User: The target is the transcription antitermination protein NusB from Pseudomonadota.

Target sequence: MGARRHRPRRQGRRRRPCLPCHGGARPPLAEDVSDRPSPSRRQAARLAAVQALYQWQEGQHGPAEIIEQFLGVRTGEAGEGGMRRDADRPLFKDVVEGAAQHKEELEQIVSSALAEDWTWARIDRLVRAILLAGAYELVHRRDVPPRVVINEYVEIAHAFYDQGEPSFINSVLDRVARQVRPAELVK

Starting minibinder: GLSYEEKVEKALKEYEKKYKQPADKLREVFKELSRGEIKKARKIIKKNGISKDSEEMKLIKKLFLPPI

Predicted starting complex, target first:
């Protein structure tokens, strides 16, 4: 495989031509045109997975029953509330099933990343759901950059917490990522 | 039973009756959460001073997350 590295050129370009703006066509920006779920579709799936894992922690139902309830109820309604019809359903299903299947592994990994004055039992139930979903993606969905995963779950936390919980989740998931994916978090 | 969206609207109407004030800000939060627009939902929550222990946040959690 030949080396095909481009060095950035830093040349003093003085002016760019500016096209007239009166409805004329302009070239599209260079963009990745691969067919993948949009960020909002993936984030809707992550939010729903946190909801499902919150419910699953009650121990009354298996993950398959909870997934069916979410997909059947929420996919029948477009628009306001619940999981969007176009949410990334494969991501949702994978995170809920996978976190449940690997529950003991993920709890051990998260627990090892807690500060000494924290125990799993002291963690708010919603925070536990966010940590399980985030840890699952960090450990088992290695096709997603770890900083993207961490940021997405911290954003979910910010919707519900205004003080220390988002920073706590960020710190714990960062430690998990450094433990299981150290090469991807070079400082 | 009721769909998720119907449960949300029922609870918002109960909120309006109980507190004698519009729930429009809460409707906006639920809309943005359903769209996966968490950054937008977070901004609405913060702008309107919906704190962790507020009745609004309790309602958001109760309806967006399963009860219990």
């Amino acid at each position: 495989m030949g080396a095909r590295r481009h060095r950035p050129r830093r040349q003093g370009r003085r002016r760019r031509p500016c096209l007239p703006c009166h409805g004329g066509a302009r070239p599209p920006l260079a963009e990745d045109v691969s067919d993948r779920p949009s960020p909002s579709r993936r984030q809707a799936a992550r939010l729903a997975a946190v909801q499902a894992l919150y419910q699953w922690q009650e121990g009354q139902h298996g993950p398959a029953e909870i997934i069916e309830q979410f997909l059947g109820v929420r996919t029948g309604e477009a628009g306001e509330g619940g999981m969007r019809r176009d949410a990334d359903r494969p991501l949702f299903k994978d995170v809920v099933e996978g976190a449940a299947q690997h529950k003991e592994e993920l709890e051990q990994i998260v627990s090892s990343a807690l500060a000494e004055d924290w125990t799993w039992a002291r963690i708010d139930r919603l925070v536990r759901a966010i940590l399980l979903a985030g840890a699952y993606e960090l450990v088992h969905r290695r096709d997603v950059p770890p900083r993207v995963v961490i940021n997405e779950y911290v954003e979910i936390a910010h919707a519900f917490y205004d003080q220390g919980e988002p920073s706590f989740i960020n710190s714990v998931l960062d430690r998990v990522a450094r433990q299981v994916r150290p090469a991807e978090l070079v400082k | 039973g009721l769909s998720y969206e119907e449960k949300v609207e029922k609870a918002l109407k109960e909120y309006e009756k109980k507190y004698k004030q519009p729930a429009d800000k809460l409707r906006e939060v639920f809309k943005e959460l359903s769209r996966g627009e968490i950054k937008k939902a977070r901004k609405i929550i913060k702008k309107n001073g919906i704190s962790k222990d507020s009745e609004e946040m309790k309602l958001i959690k109760k309806l967006f997350l399963p009860p219990i």

Advisor: Every structure and effect described here comes from a prediction of the interface, not from measurement.

User: What does P66→N do in the binder?

Advisor: It comes out ahead in the prediction and becomes the incumbent. The starting design cannot be placed reliably, so there are no old contacts to compare. In its loop, N66 only grazes target Y54 and Q55, which hardly explains the gain.

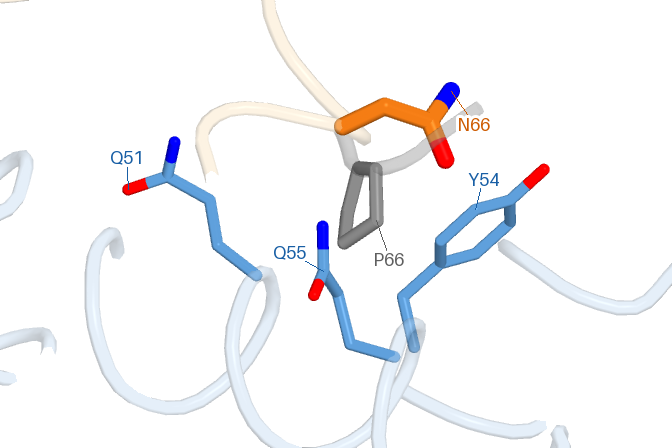
P66→N, with the old side chain gray, the new one orange, and target Q51, Y54 and Q55 blue. Here and below, any dashes link polar atoms that lie close in one sampled model; some don't hold up in repeat predictions, and the text doesn't count them.

User: And L65→I, next door in helix 4?

Advisor: This is computed to be unfavorable. Both side chains rest against target Y54 and L126, so the contacts alone leave the loss unexplained.

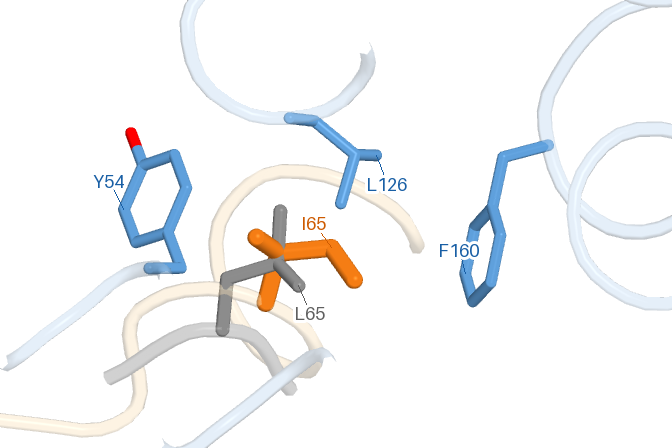
L65→I beside target Y54, L126 and F160.

User: What about L33→Y in helix 2?

Advisor: The mutant comes out behind in the prediction. L33 lies against target F160, whereas with tyrosine the binder's placement becomes uncertain. A larger ring with a hydroxyl may fit poorly here.

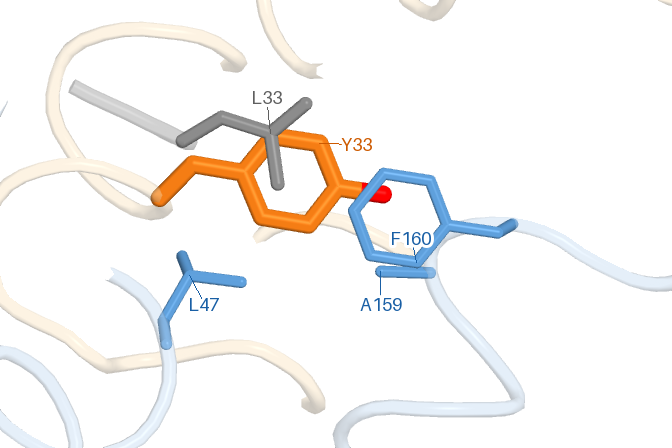
L33→Y with target L47, A159 and F160.

User: How does L65→M fare?

Advisor: It is predicted to stabilize the complex greatly, and joins N66 in the incumbent. Methionine keeps leucine's contacts with target Y54 and L126 and adds Q51 and F160, probably because its flexible, unbranched chain reaches farther. Binder R42 also gains a hydrogen bond to target H158.

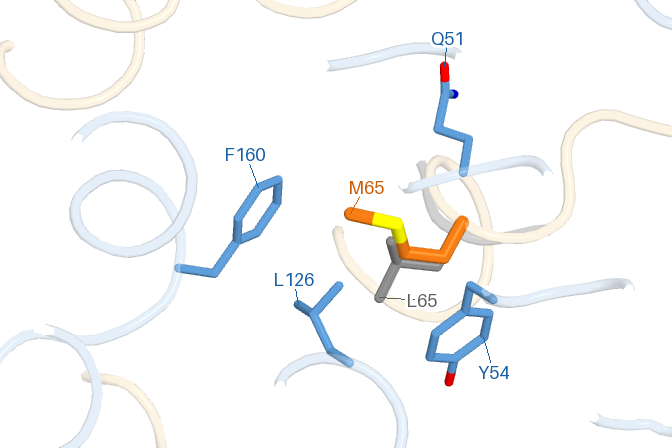
L65→M among target Q51, Y54, L126 and F160.

User: What happens with I38→D in helix 3?

Advisor: A much weaker binder is expected. I38 nestles against target Q43, L47, E155 and I156. Aspartate gives up that packing and puts a negative charge near E155, which likely repels it.

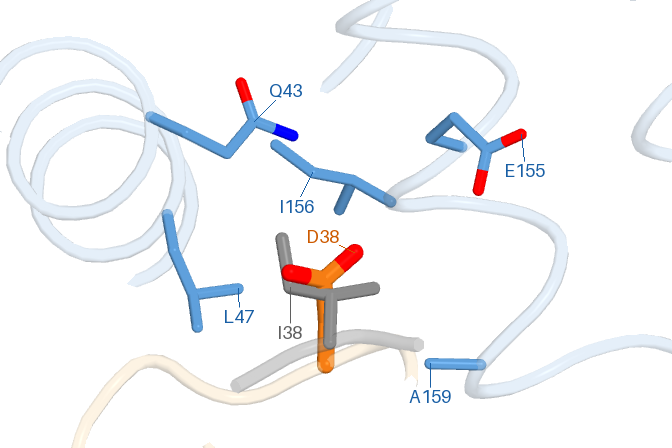
I38→D with target Q43, L47, E155 and I156.

User: And the loop mutation E37→F?

Advisor: It is predicted to destabilize the complex. Glutamate just brushes target S38 and P39, and phenylalanine just brushes target R84. Such marginal contacts offer no clear cause.

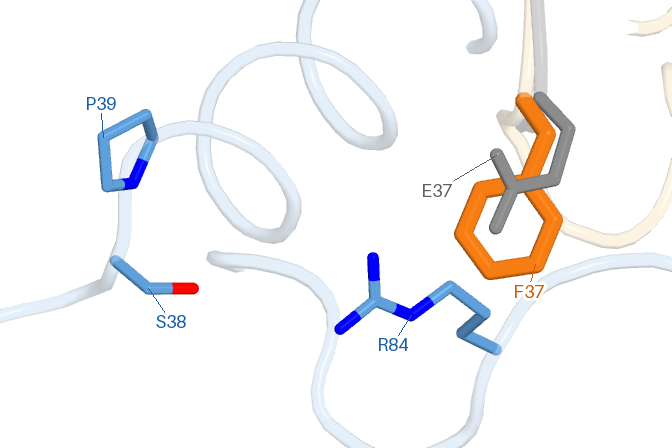
E37→F near target S38, P39 and R84.

User: What does S34→V do in helix 2?

Advisor: It falls far behind in the prediction. Serine hydrogen-bonds to the backbone of target G81, while valine lacks a hydroxyl and only skims target G82 and R84. Binder R42 also loses its bond to target H158. A new salt bridge from binder E37 to target R84 apparently cannot compensate.

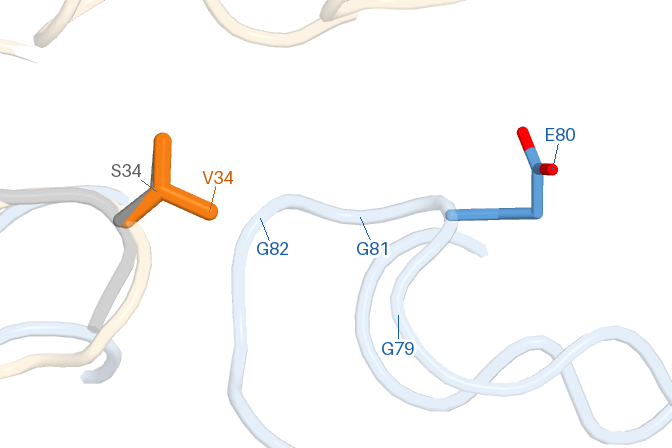
S34→V beside target G79, E80, G81 and G82.

User: How about N66→I?

Advisor: That is computed to be highly unfavorable. Asparagine lightly touches target Y54, Q55 and R125, and isoleucine is similarly peripheral to Q51 and Q55. The binder also sits differently, so the loss is hard to assign to any contact.

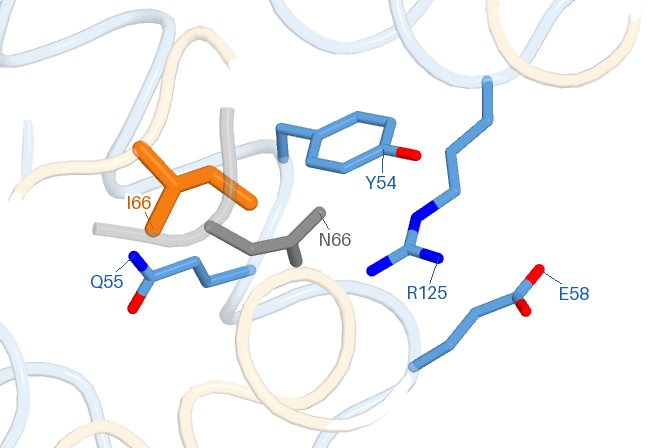
N66→I with target Y54, Q55, E58 and R125.

User: And K39→V in helix 3?

Advisor: This mutant is expected to be a weaker binder. Both residues lean on target E155, but only lysine forms a salt bridge with it, suggesting that the charge matters.

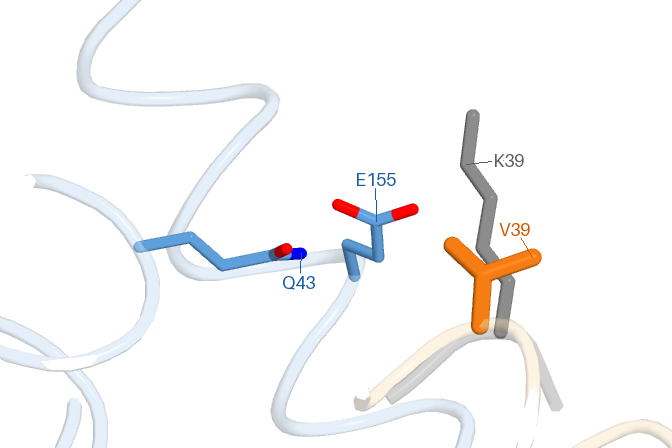
K39→V beside target Q43 and E155.

User: What comes of S34→K?

Advisor: It is predicted to destabilize the complex severely. The hydrogen bond to target G81 gives way to glancing contacts with E80, G81 and R84, and binder K39 loses its salt bridge to target E155. Both losses may contribute.

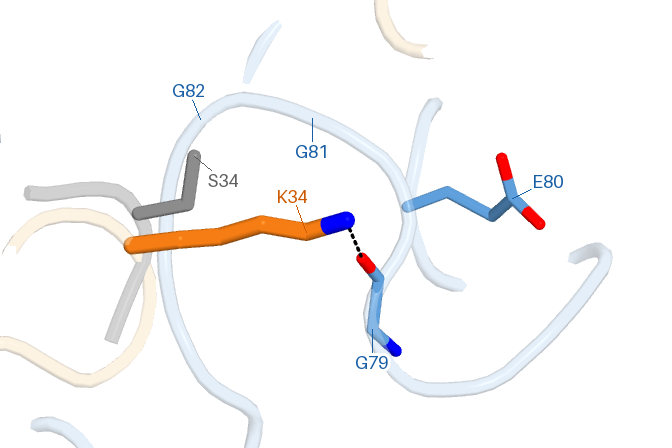
S34→K near target G79, E80, G81 and G82.

User: What about L33→K?

Advisor: The prediction puts it far behind. Leucine's packing against target F160 is replaced by an uncertain binding arrangement, as with tyrosine. This position seems to prefer a moderately sized nonpolar side chain.

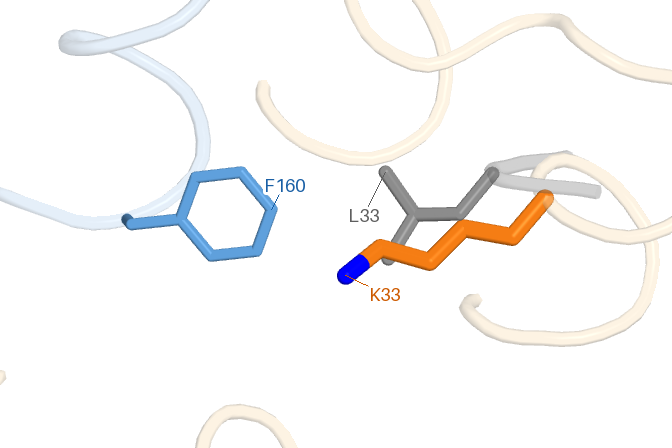
L33→K laid onto the incumbent's pose, with target F160.

User: How does the loop mutation K52→I do?

Advisor: It is computed to be unfavorable. Lysine contacts target Y161 and forms a salt bridge with E165. Isoleucine lies against target F160, Y161 and D162 but forfeits the bridge. Binder E5 also ends up near the like-charged target E80, a possible further cost.

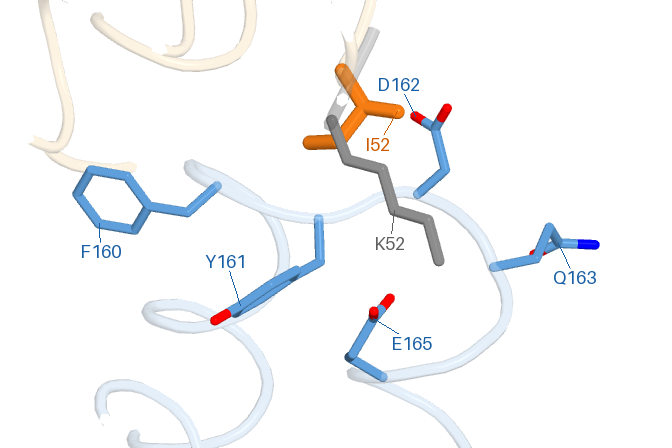
K52→I with target F160, Y161, D162 and E165.

User: And K52→F?

Advisor: It too comes out behind in the prediction. Phenylalanine meets the same target residues as isoleucine. Elsewhere, binder Y4 gains packing against target E80, and binder R42 bonds to the backbone of target H158. These additions seemingly do not replace lysine's polar interaction.

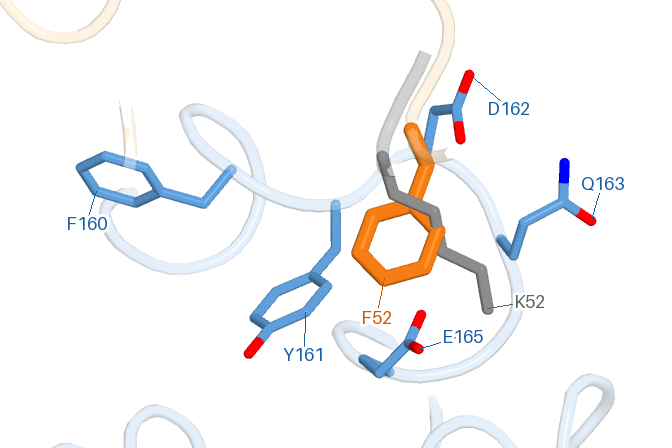
K52→F with target F160, Y161, D162 and E165.

User: What does R42→Y do in helix 3?

Advisor: The mutant is expected to bind much more weakly. Tyrosine retains packing against target H158 and A159 but lacks arginine's hydrogen bond to H158. Binder K52 also loses its packing against target Y161. Together these may outweigh a new contact between binder I45 and target A159.

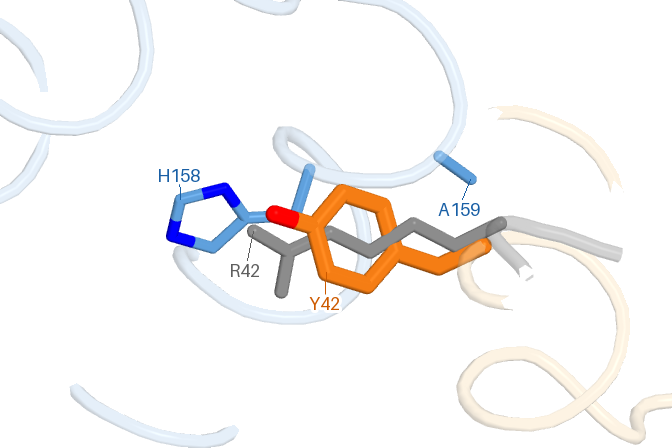
R42→Y beside target H158 and A159.

User: How about M65→V?

Advisor: A large destabilization is predicted. Valine stays against target Y54 but gives up methionine's packing with Q51, L126 and F160. Its backbone gains a hydrogen bond to target Q55, and binder F64 now meets target L126, yet valine is probably too short to fill the site.

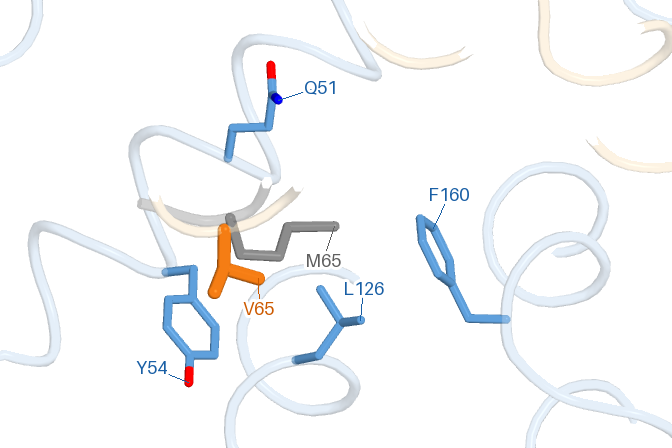
M65→V among target Q51, Y54, L126 and F160.

User: And K52→S?

Advisor: This is computed to be favorable, and the mutant becomes the incumbent. Serine loses the salt bridge to target E165 but stays against Y161 and hydrogen-bonds to D162 through both its backbone and its side chain. Neither isoleucine nor phenylalanine makes these bonds, so the site appears to reward polar pairing over bulk.

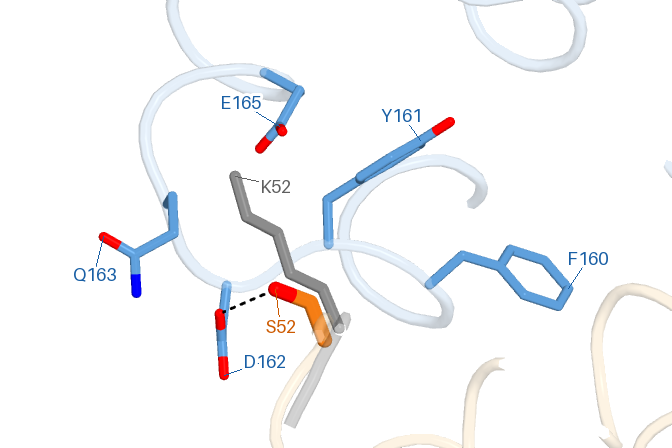
K52→S with target Y161, D162 and E165.

User: What happens with S34→D?

Advisor: It comes out about level in the prediction, so the incumbent stays. Here S34 no longer bonds to target G81 and merely grazes R84, while aspartate skims target R74, G82, M83 and R84. There may be little to lose, unlike when valine and lysine replace a hydrogen-bonded serine.

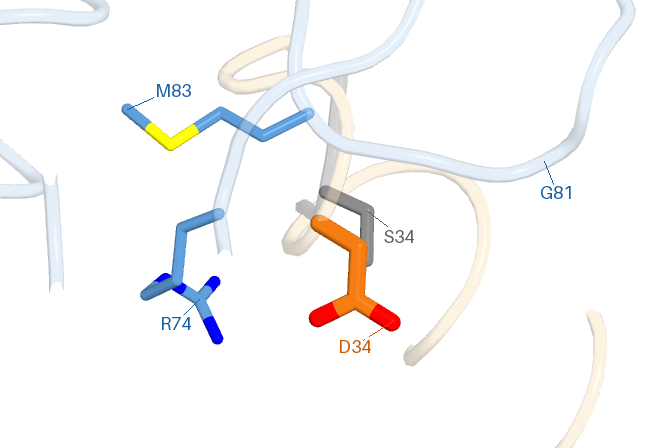
S34→D near target R74, G81 and M83.

User: Which design is best overall?

Advisor: The one carrying P66→N, L65→M and K52→S. It has a confidently modelled interface and is expected to be a far stronger binder than the start.

Final sequence: GLSYEEKVEKALKEYEKKYKQPADKLREVFKELSRGEIKKARKIIKKNGISSDSEEMKLIKKLFMNPI

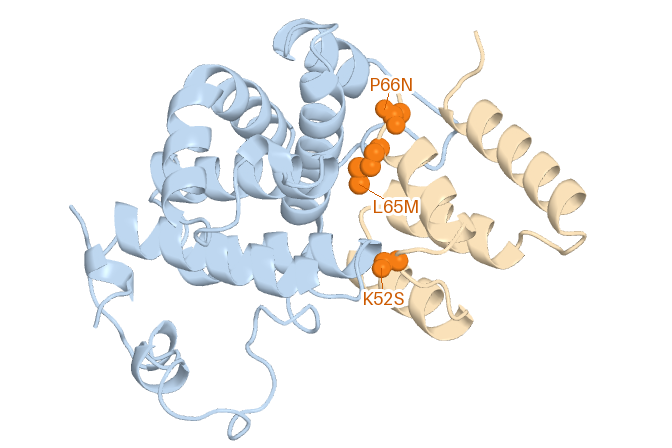
The final complex, with the target pale blue, the binder pale orange, and binder S52, M65 and N66 as orange spheres.

User: What does this target want from a binder?

Advisor: The predictions favor nonpolar packing around target L47, Y54, L126 and F160. That means a long, flexible methionine at binder position 65, leucine at 33 and isoleucine at 38. Binder M57, K61 and F64 also rest on target F160, though no mutant tests them.

They also favor specific polar partners: binder K39 with target E155, binder R42 with target H158, and the small binder S52 with target D162. Asparagine is preferred at binder position 66, for reasons the contacts leave open.

On the binder, the predictions argue against beta-branched residues at 65, tyrosine or lysine at 33, a negative charge at 38, and hydrophobic or aromatic replacements at 37, 39, 42, 52 or 66. At 34, they disfavor valine or lysine where serine is hydrogen-bonded to the target.